# Shaping a minibinder for a DOMON-like protein from Bdellovibrio

A lone tryptophan sits in a helical stretch of this binding site, which is otherwise built from strands and loops. The target is a DOMON-like domain-containing protein from Bdellovibrio, and the binder is a 76-residue minibinder with three helices. Every structure and every effect on binding described here is computed rather than measured.

Target sequence: MNLLQPFVRTPLTEQFKISSDLQRVSSEKIEITFQFSGPLHKIQWPDPLIIESRQDELWKTTCLEAFLGAGSEPKDSYIEINCSPNGNWNAYSFSSYREGMTPSAHITVRLKEKSIQDQNAVFKIELHSTQAIATACIGLTAVTEFTDGEKAYWALRHPKSTADFHDKNGWKT

Starting binder: SFTRTDMLDLLARLFSAAAQLIQQARRRYAGDGEKYRRAVRRIRRLLRKQPAAIIRQYRRAQAGGDEALQLAYLQR

At the start, binder helices 1 and 2 meet the target loop around I50 and I51, while the binder's last residue, R76, lies against that tryptophan, W59. Each variant adds one or two mutations to the template, meaning the best design so far, and is compared with it.

## 1. What does A61L do?

The modelled interaction gets much weaker, and the mutation is dropped. A61, in binder helix 2, has no lasting contact with the target, and with leucine there the binder cannot be placed reliably. The larger side chain may lack room, but no contacts establish this.

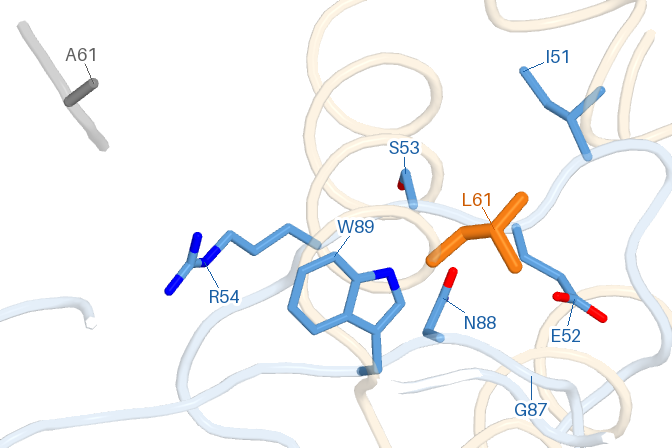
A61L is overlaid on the template's pose near target S53, R54 and W89, with the old side chain gray, the new one orange and target residues blue. The close-ups each come from a single predicted structure, whose polar contacts are dashed; the discussion ignores those that don't recur across predictions.

## 2. How does A68S fare?

The calculation finds little difference, so the template stays. Neither alanine nor the more polar serine makes a steady target contact from this spot in binder helix 3. Next door, binder L69 loses its contact with target Y92, at no evident cost.

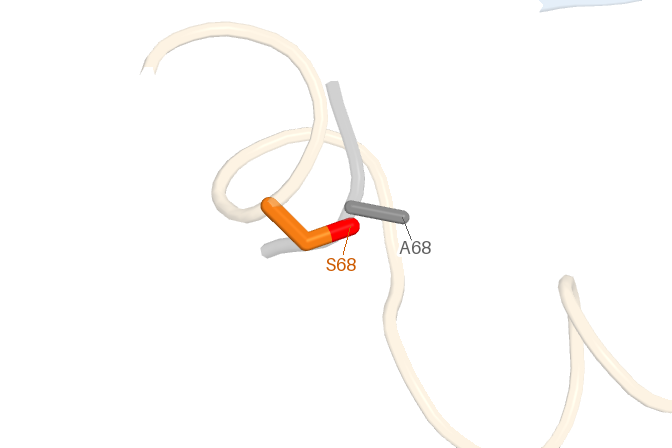
A68S is shown with no target residue near enough to draw.

## 3. What happens with Q57R?

Predicted binding is about the same, and the template is unchanged. In binder helix 2, Q57 hydrogen-bonds to target Q55 and the backbone of target R54. Arginine keeps the backbone bond and rests against R54, but brings two positive charges together. Binder L69 also loses target D56, Y92 and M101, so gains and losses may cancel.

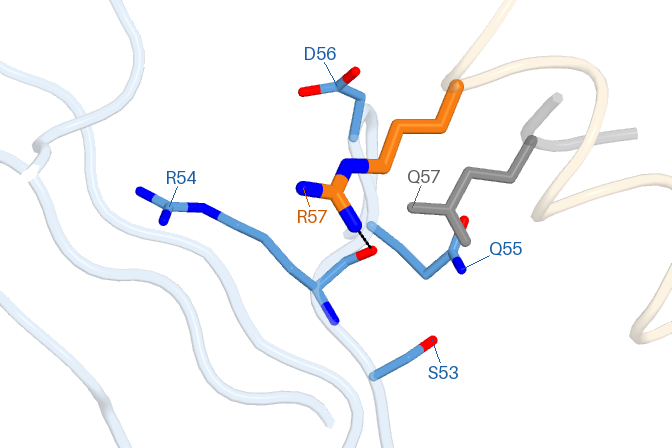
Q57R appears beside target S53, R54, Q55 and D56.

## 4. What comes of Q57F+Q62E?

The calculation strongly disfavors this pair, and it is set aside. Both mutations lie in binder helix 2: one removes the side-chain hydrogen bonding of Q57, and the other adds a negative charge where Q62 has no steady target contact. No dependable complex emerges, and this variant alone cannot show which is responsible.

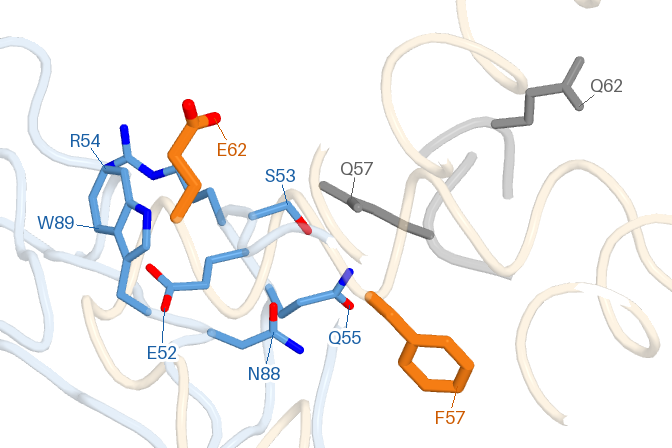
Q57F+Q62E is superimposed on the template's pose near target R54, Q55, N88 and W89.

## 5. How does R42E+Q57F compare?

The modelled interaction gets much stronger, and this variant becomes the template. In binder helix 2, F57 trades glutamine's hydrogen bonds for packing along target R54, Q55 and D56. A flat ring may suit this stretch, since even polar residues offer carbon surfaces to lie against. Binder E42 only grazes target P48, whereas R42 has no steady contact.

Elsewhere, binder F2 gains target R54 and P103, and binder R13 gains target I51. Binder L10 and L69 lose target S53 and M101 respectively, and binder Y73 loses a backbone hydrogen bond to target R98. Neither mutation can take sole credit, though the result casts suspicion on Q62E in the previous variant.

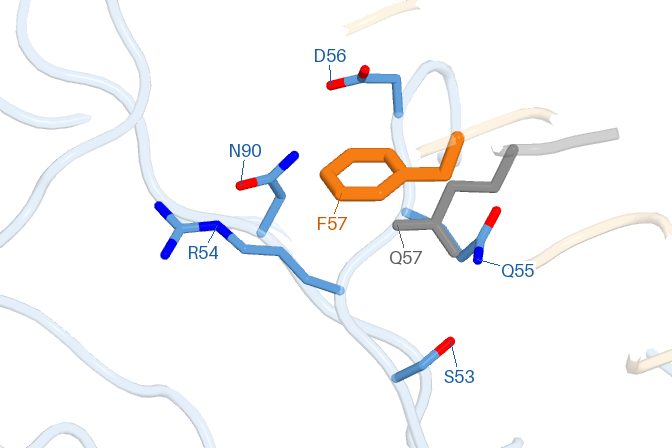
Q57F is drawn with target S53, R54, Q55, D56 and N90.

## 6. What is the effect of L69S+L74F?

Predicted binding falls sharply, and neither mutation is kept. In binder helix 3, L69 rests on target D56 and P103, and L74 on target R98. The variant has no trustworthy placement. Serine may remove useful nonpolar surface, or phenylalanine may fit poorly, but the two effects cannot be separated.

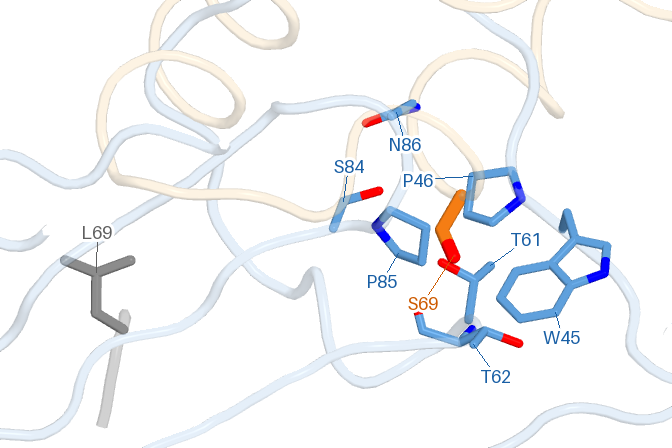
L69S is laid onto the template's pose, with target W45, P46, T61 and P85 among the residues drawn.

## 7. Where does L21I+R45S lead?

It leads to a far weaker modelled interaction, so the template stands. L21 in binder helix 1 touches target I50, and R45 in binder helix 2 forms a salt bridge with target D47. Serine cannot supply that charge, and isoleucine branches closer to the backbone than leucine. Either could explain why the variant's position is uncertain.

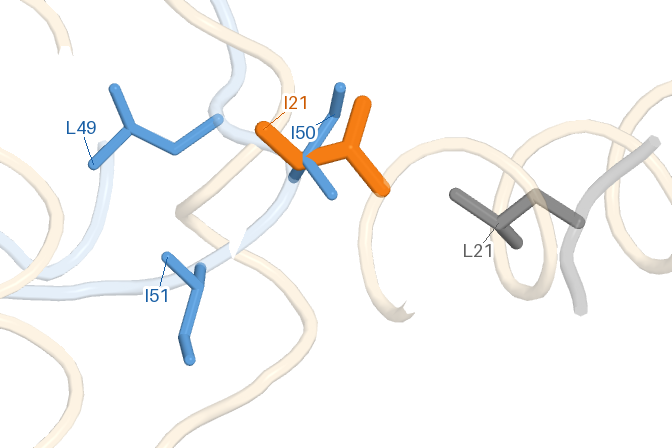
L21I is overlaid on the template's pose beside target L49, I50 and I51.

## 8. What does P51A change?

The modelled interaction gets stronger, and P51A joins R42E+Q57F in the template. Neither residue at binder position 51 holds a target contact, so the benefit is probably indirect. Proline interrupts helical hydrogen bonding, and alanine may let helix 2 settle better.

Binder L10 now meets target I51 and S53, and binder L46 meets target D47. The contacts recently gained by binder F2 and R13 disappear.

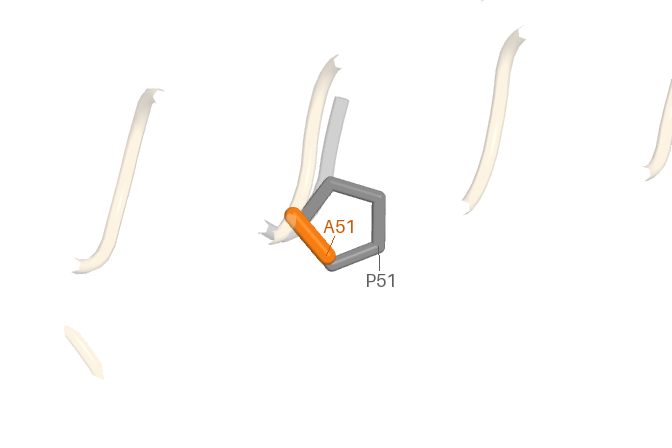
P51A is shown without target residues, as none is close enough.

## 9. How does L14M+K49W turn out?

The pair is disfavored by the calculation and left behind. Methionine in binder helix 1 keeps leucine's contacts with target I50 and I51. In helix 2, tryptophan exchanges lysine's salt bridge to target D47 for packing on target L49. Binder L46 also loses D47, while binder L47 gains target I50. The lost charge pair is a plausible cause, although methionine may contribute.

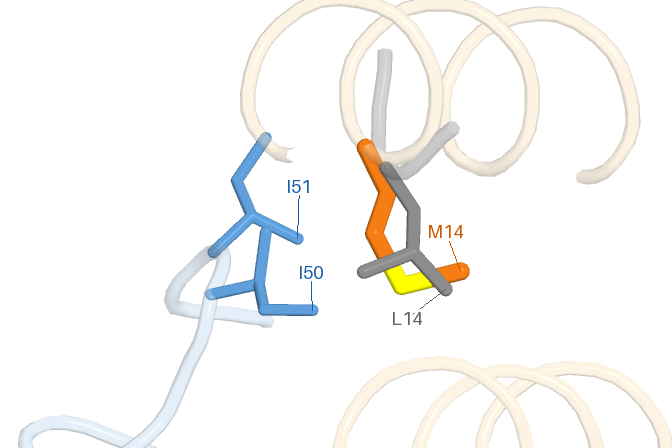
L14M appears next to target I50 and I51.

## 10. What follows from A17E?

Predicted binding holds roughly level, and the template retains alanine. A17 in binder helix 1 just brushes target I50 and I51, whereas glutamate reaches far enough to lie against I51. The added contact may be offset by placing a charge beside nonpolar side chains.

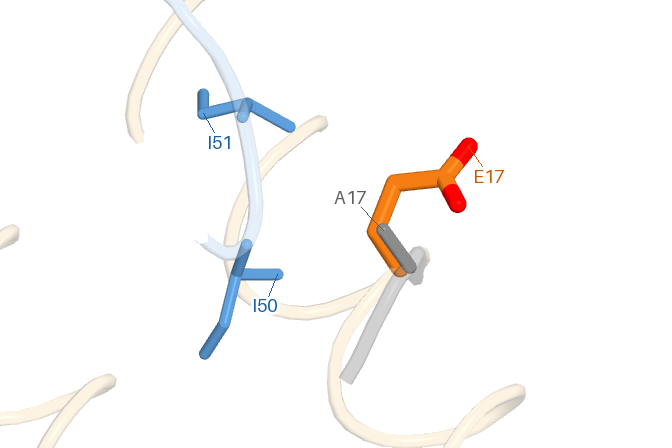
A17E is drawn alongside target I50 and I51.

## 11. What about A17P+A72V?

The calculation heavily disfavors this variant, which is discarded. Both binder alanines make only light contact, A17 with target I50 and I51, and A72 in helix 3 with target E57 and W59. The variant yields no reliable arrangement. Proline disrupting helix 1 is a reasonable guess, but valine is also a poorer helix former than alanine.

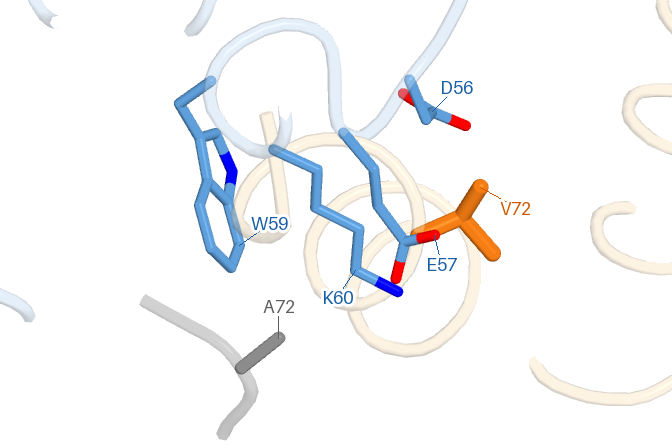
A72V is superimposed on the template's pose near target D56, E57, W59 and K60.

## 12. What does F57R do?

The modelled interaction gets weaker, so phenylalanine stays. Arginine at binder position 57 restores the hydrogen bond to the backbone of target R54 and still lies against that residue. However, it gives up packing on target Q55 and D56 and puts like charges close together. A new contact between binder D66 and target T102 does not compensate. This single mutation suggests that the ring's broad contact is worth more here than the hydrogen bond.

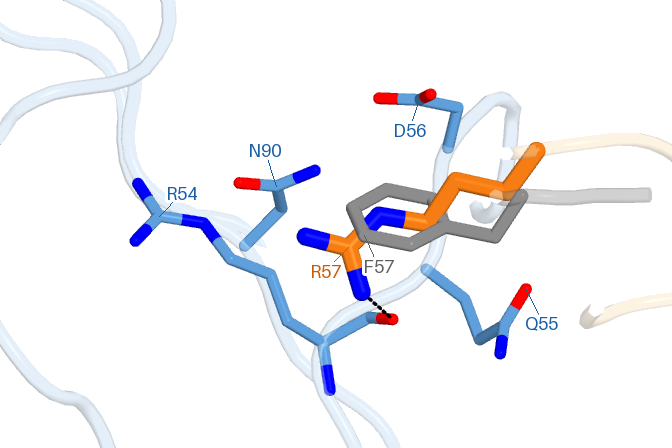
F57R is shown with target R54, Q55, D56 and N90.

## 13. How does A17I+R60Y fare?

Computed binding is much weaker, and the pair is dropped. R60 in binder helix 2 forms salt bridges with target D56 and E57, while tyrosine retains only the packing on E57. In helix 1, binder I17 settles against target I50 as binder A18 loses it. Leaving the acidic pair without arginine's charge may be costly, though A17I could share the blame.

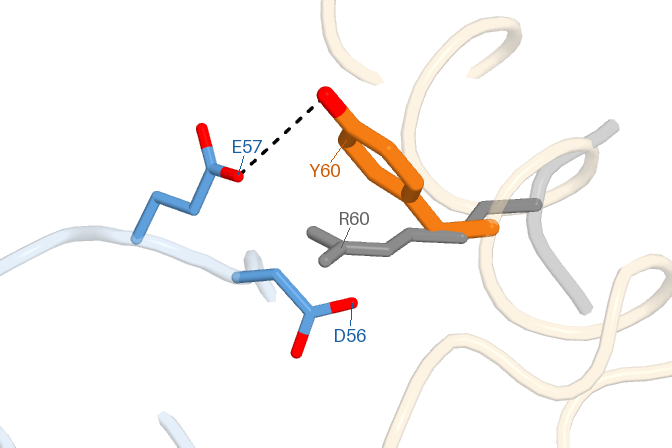
R60Y appears beside target D56 and E57.

## 14. What happens with A18V?

The calculation disfavors it, and alanine remains. Both side chains contact target I50 from binder helix 1, and binder Y73 even gains target F94. The contacts do not explain the decline; valine's branching may suit this helical position less well.

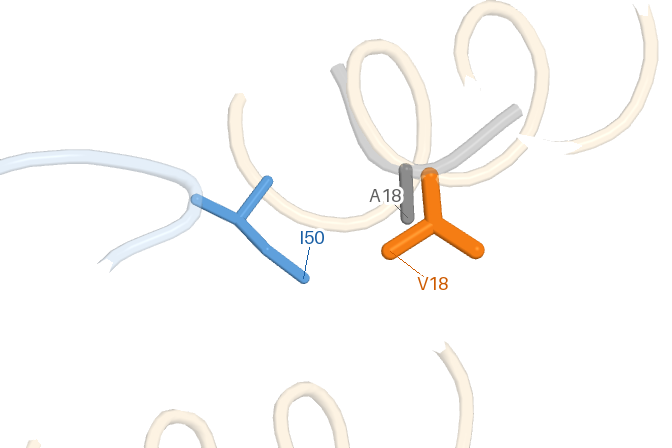
A18V is drawn next to target I50.

## 15. What is the effect of L14F?

The modelled interaction weakens greatly, so leucine is retained. L14 in binder helix 1 sits against target I50 and I51, and with phenylalanine no convincing complex is found. Since methionine preserves those contacts in variant 9, the likely trouble is the ring's rigid bulk.

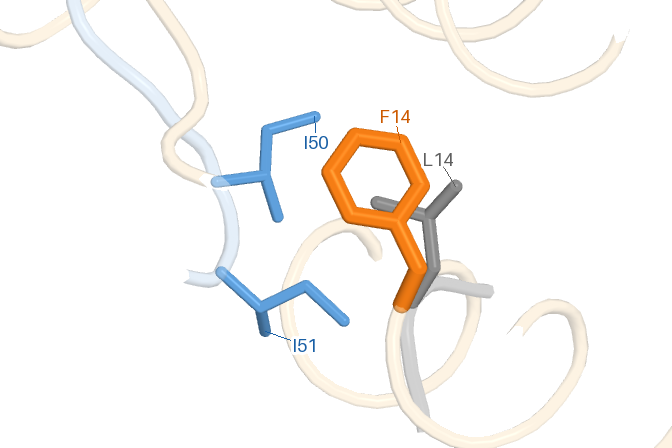
L14F is laid onto the template's pose beside target I50 and I51.

## 16. How does A72E+L74E compare?

The calculation sees essentially no change, and the pair is not adopted. In binder helix 3, E72 replaces alanine's faint contacts with a salt bridge to target K60, but also approaches the negative target E57. Attraction and repulsion may balance. Binder position 74 only skims target R98 with either side chain.

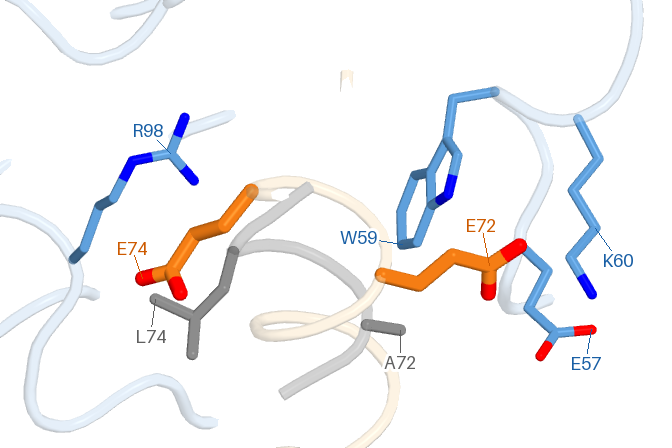
A72E+L74E is shown with target E57, W59, K60 and R98.

## 17. What comes of A53W+R76I?

Predicted binding drops steeply, and the template stands. The binder's terminal R76 lies against target W59, Y153 and F165 and forms salt bridges with target E65 and E80. Isoleucine keeps Y153, F165 and a backbone hydrogen bond to target R98, but loses the salt bridges and W59, which binder Q75 now touches.

In binder helix 2, A53W replaces a glancing contact with target Q55 by packing on target L49. The missing positive charge is the likelier cause, although neither mutation is tested alone.

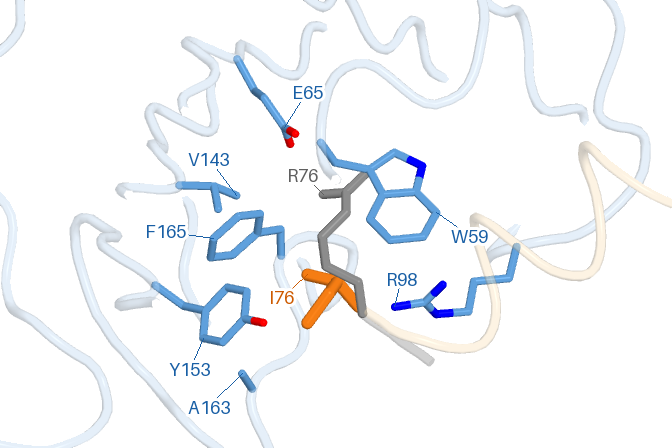
R76I is drawn among target residues including W59, E65, R98, Y153 and F165.

## 18. Where does R60Y+L69W lead?

The modelled interaction gets weaker, and neither mutation is carried forward. Tryptophan in binder helix 3 keeps leucine's contacts with target D56, Y92 and M101 and adds P103. Binder Y60 lacks arginine's salt bridges and scarcely reaches target E57, while binder A18 loses target I50. Both variants containing R60Y are disfavored, which points to those salt bridges without isolating their effect.

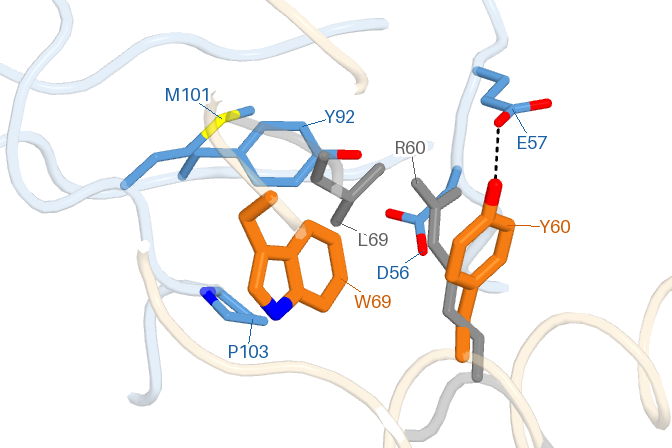
R60Y+L69W appears with target D56, E57, Y92, M101 and P103.

## Which design comes out ahead?

The best design is variant 8, which carries R42E+P51A+Q57F, all in binder helix 2. Its modelled interaction is much stronger than that of the starting binder, and its interface is predicted with confidence.

Final binder: SFTRTDMLDLLARLFSAAAQLIQQARRRYAGDGEKYRRAVREIRRLLRKQAAAIIRFYRRAQAGGDEALQLAYLQR

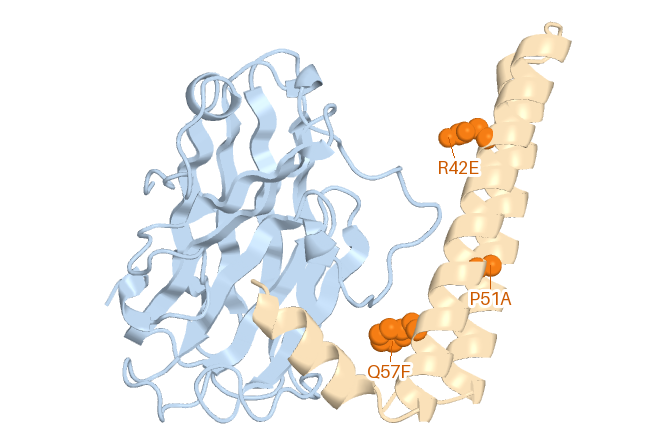
The whole final complex shows the target in pale blue and the binder in pale orange, with the side chains of R42E+P51A+Q57F as orange spheres.

## What does this target want from a binder?

Around target I50 and I51, the predictions favor closely fitted nonpolar side chains, supplied by binder L10, L14, A18, L21 and L46, with binder Q50 hydrogen-bonding to the loop's backbone. Along target R54 to D56, they prefer phenylalanine to arginine at binder position 57. Binder L69, Q70 and Y73 cover target M101, and alanine is favored over proline at binder position 51.

The favored design also meets the target's acidic residues with positive charges: binder R45 and K49 at target D47, binder R60 at target D56 and E57, and binder R76 at target E65 and E80. Every variant that removes one of these charges is disfavored, though each carries a second mutation.

The calculations argue against enlarging binder L14 to phenylalanine, A18 to valine or A61 to leucine and, less certainly, against Q62E, A17P and L69S. In these predictions, extra packing does not rescue any variant that gives up a salt bridge.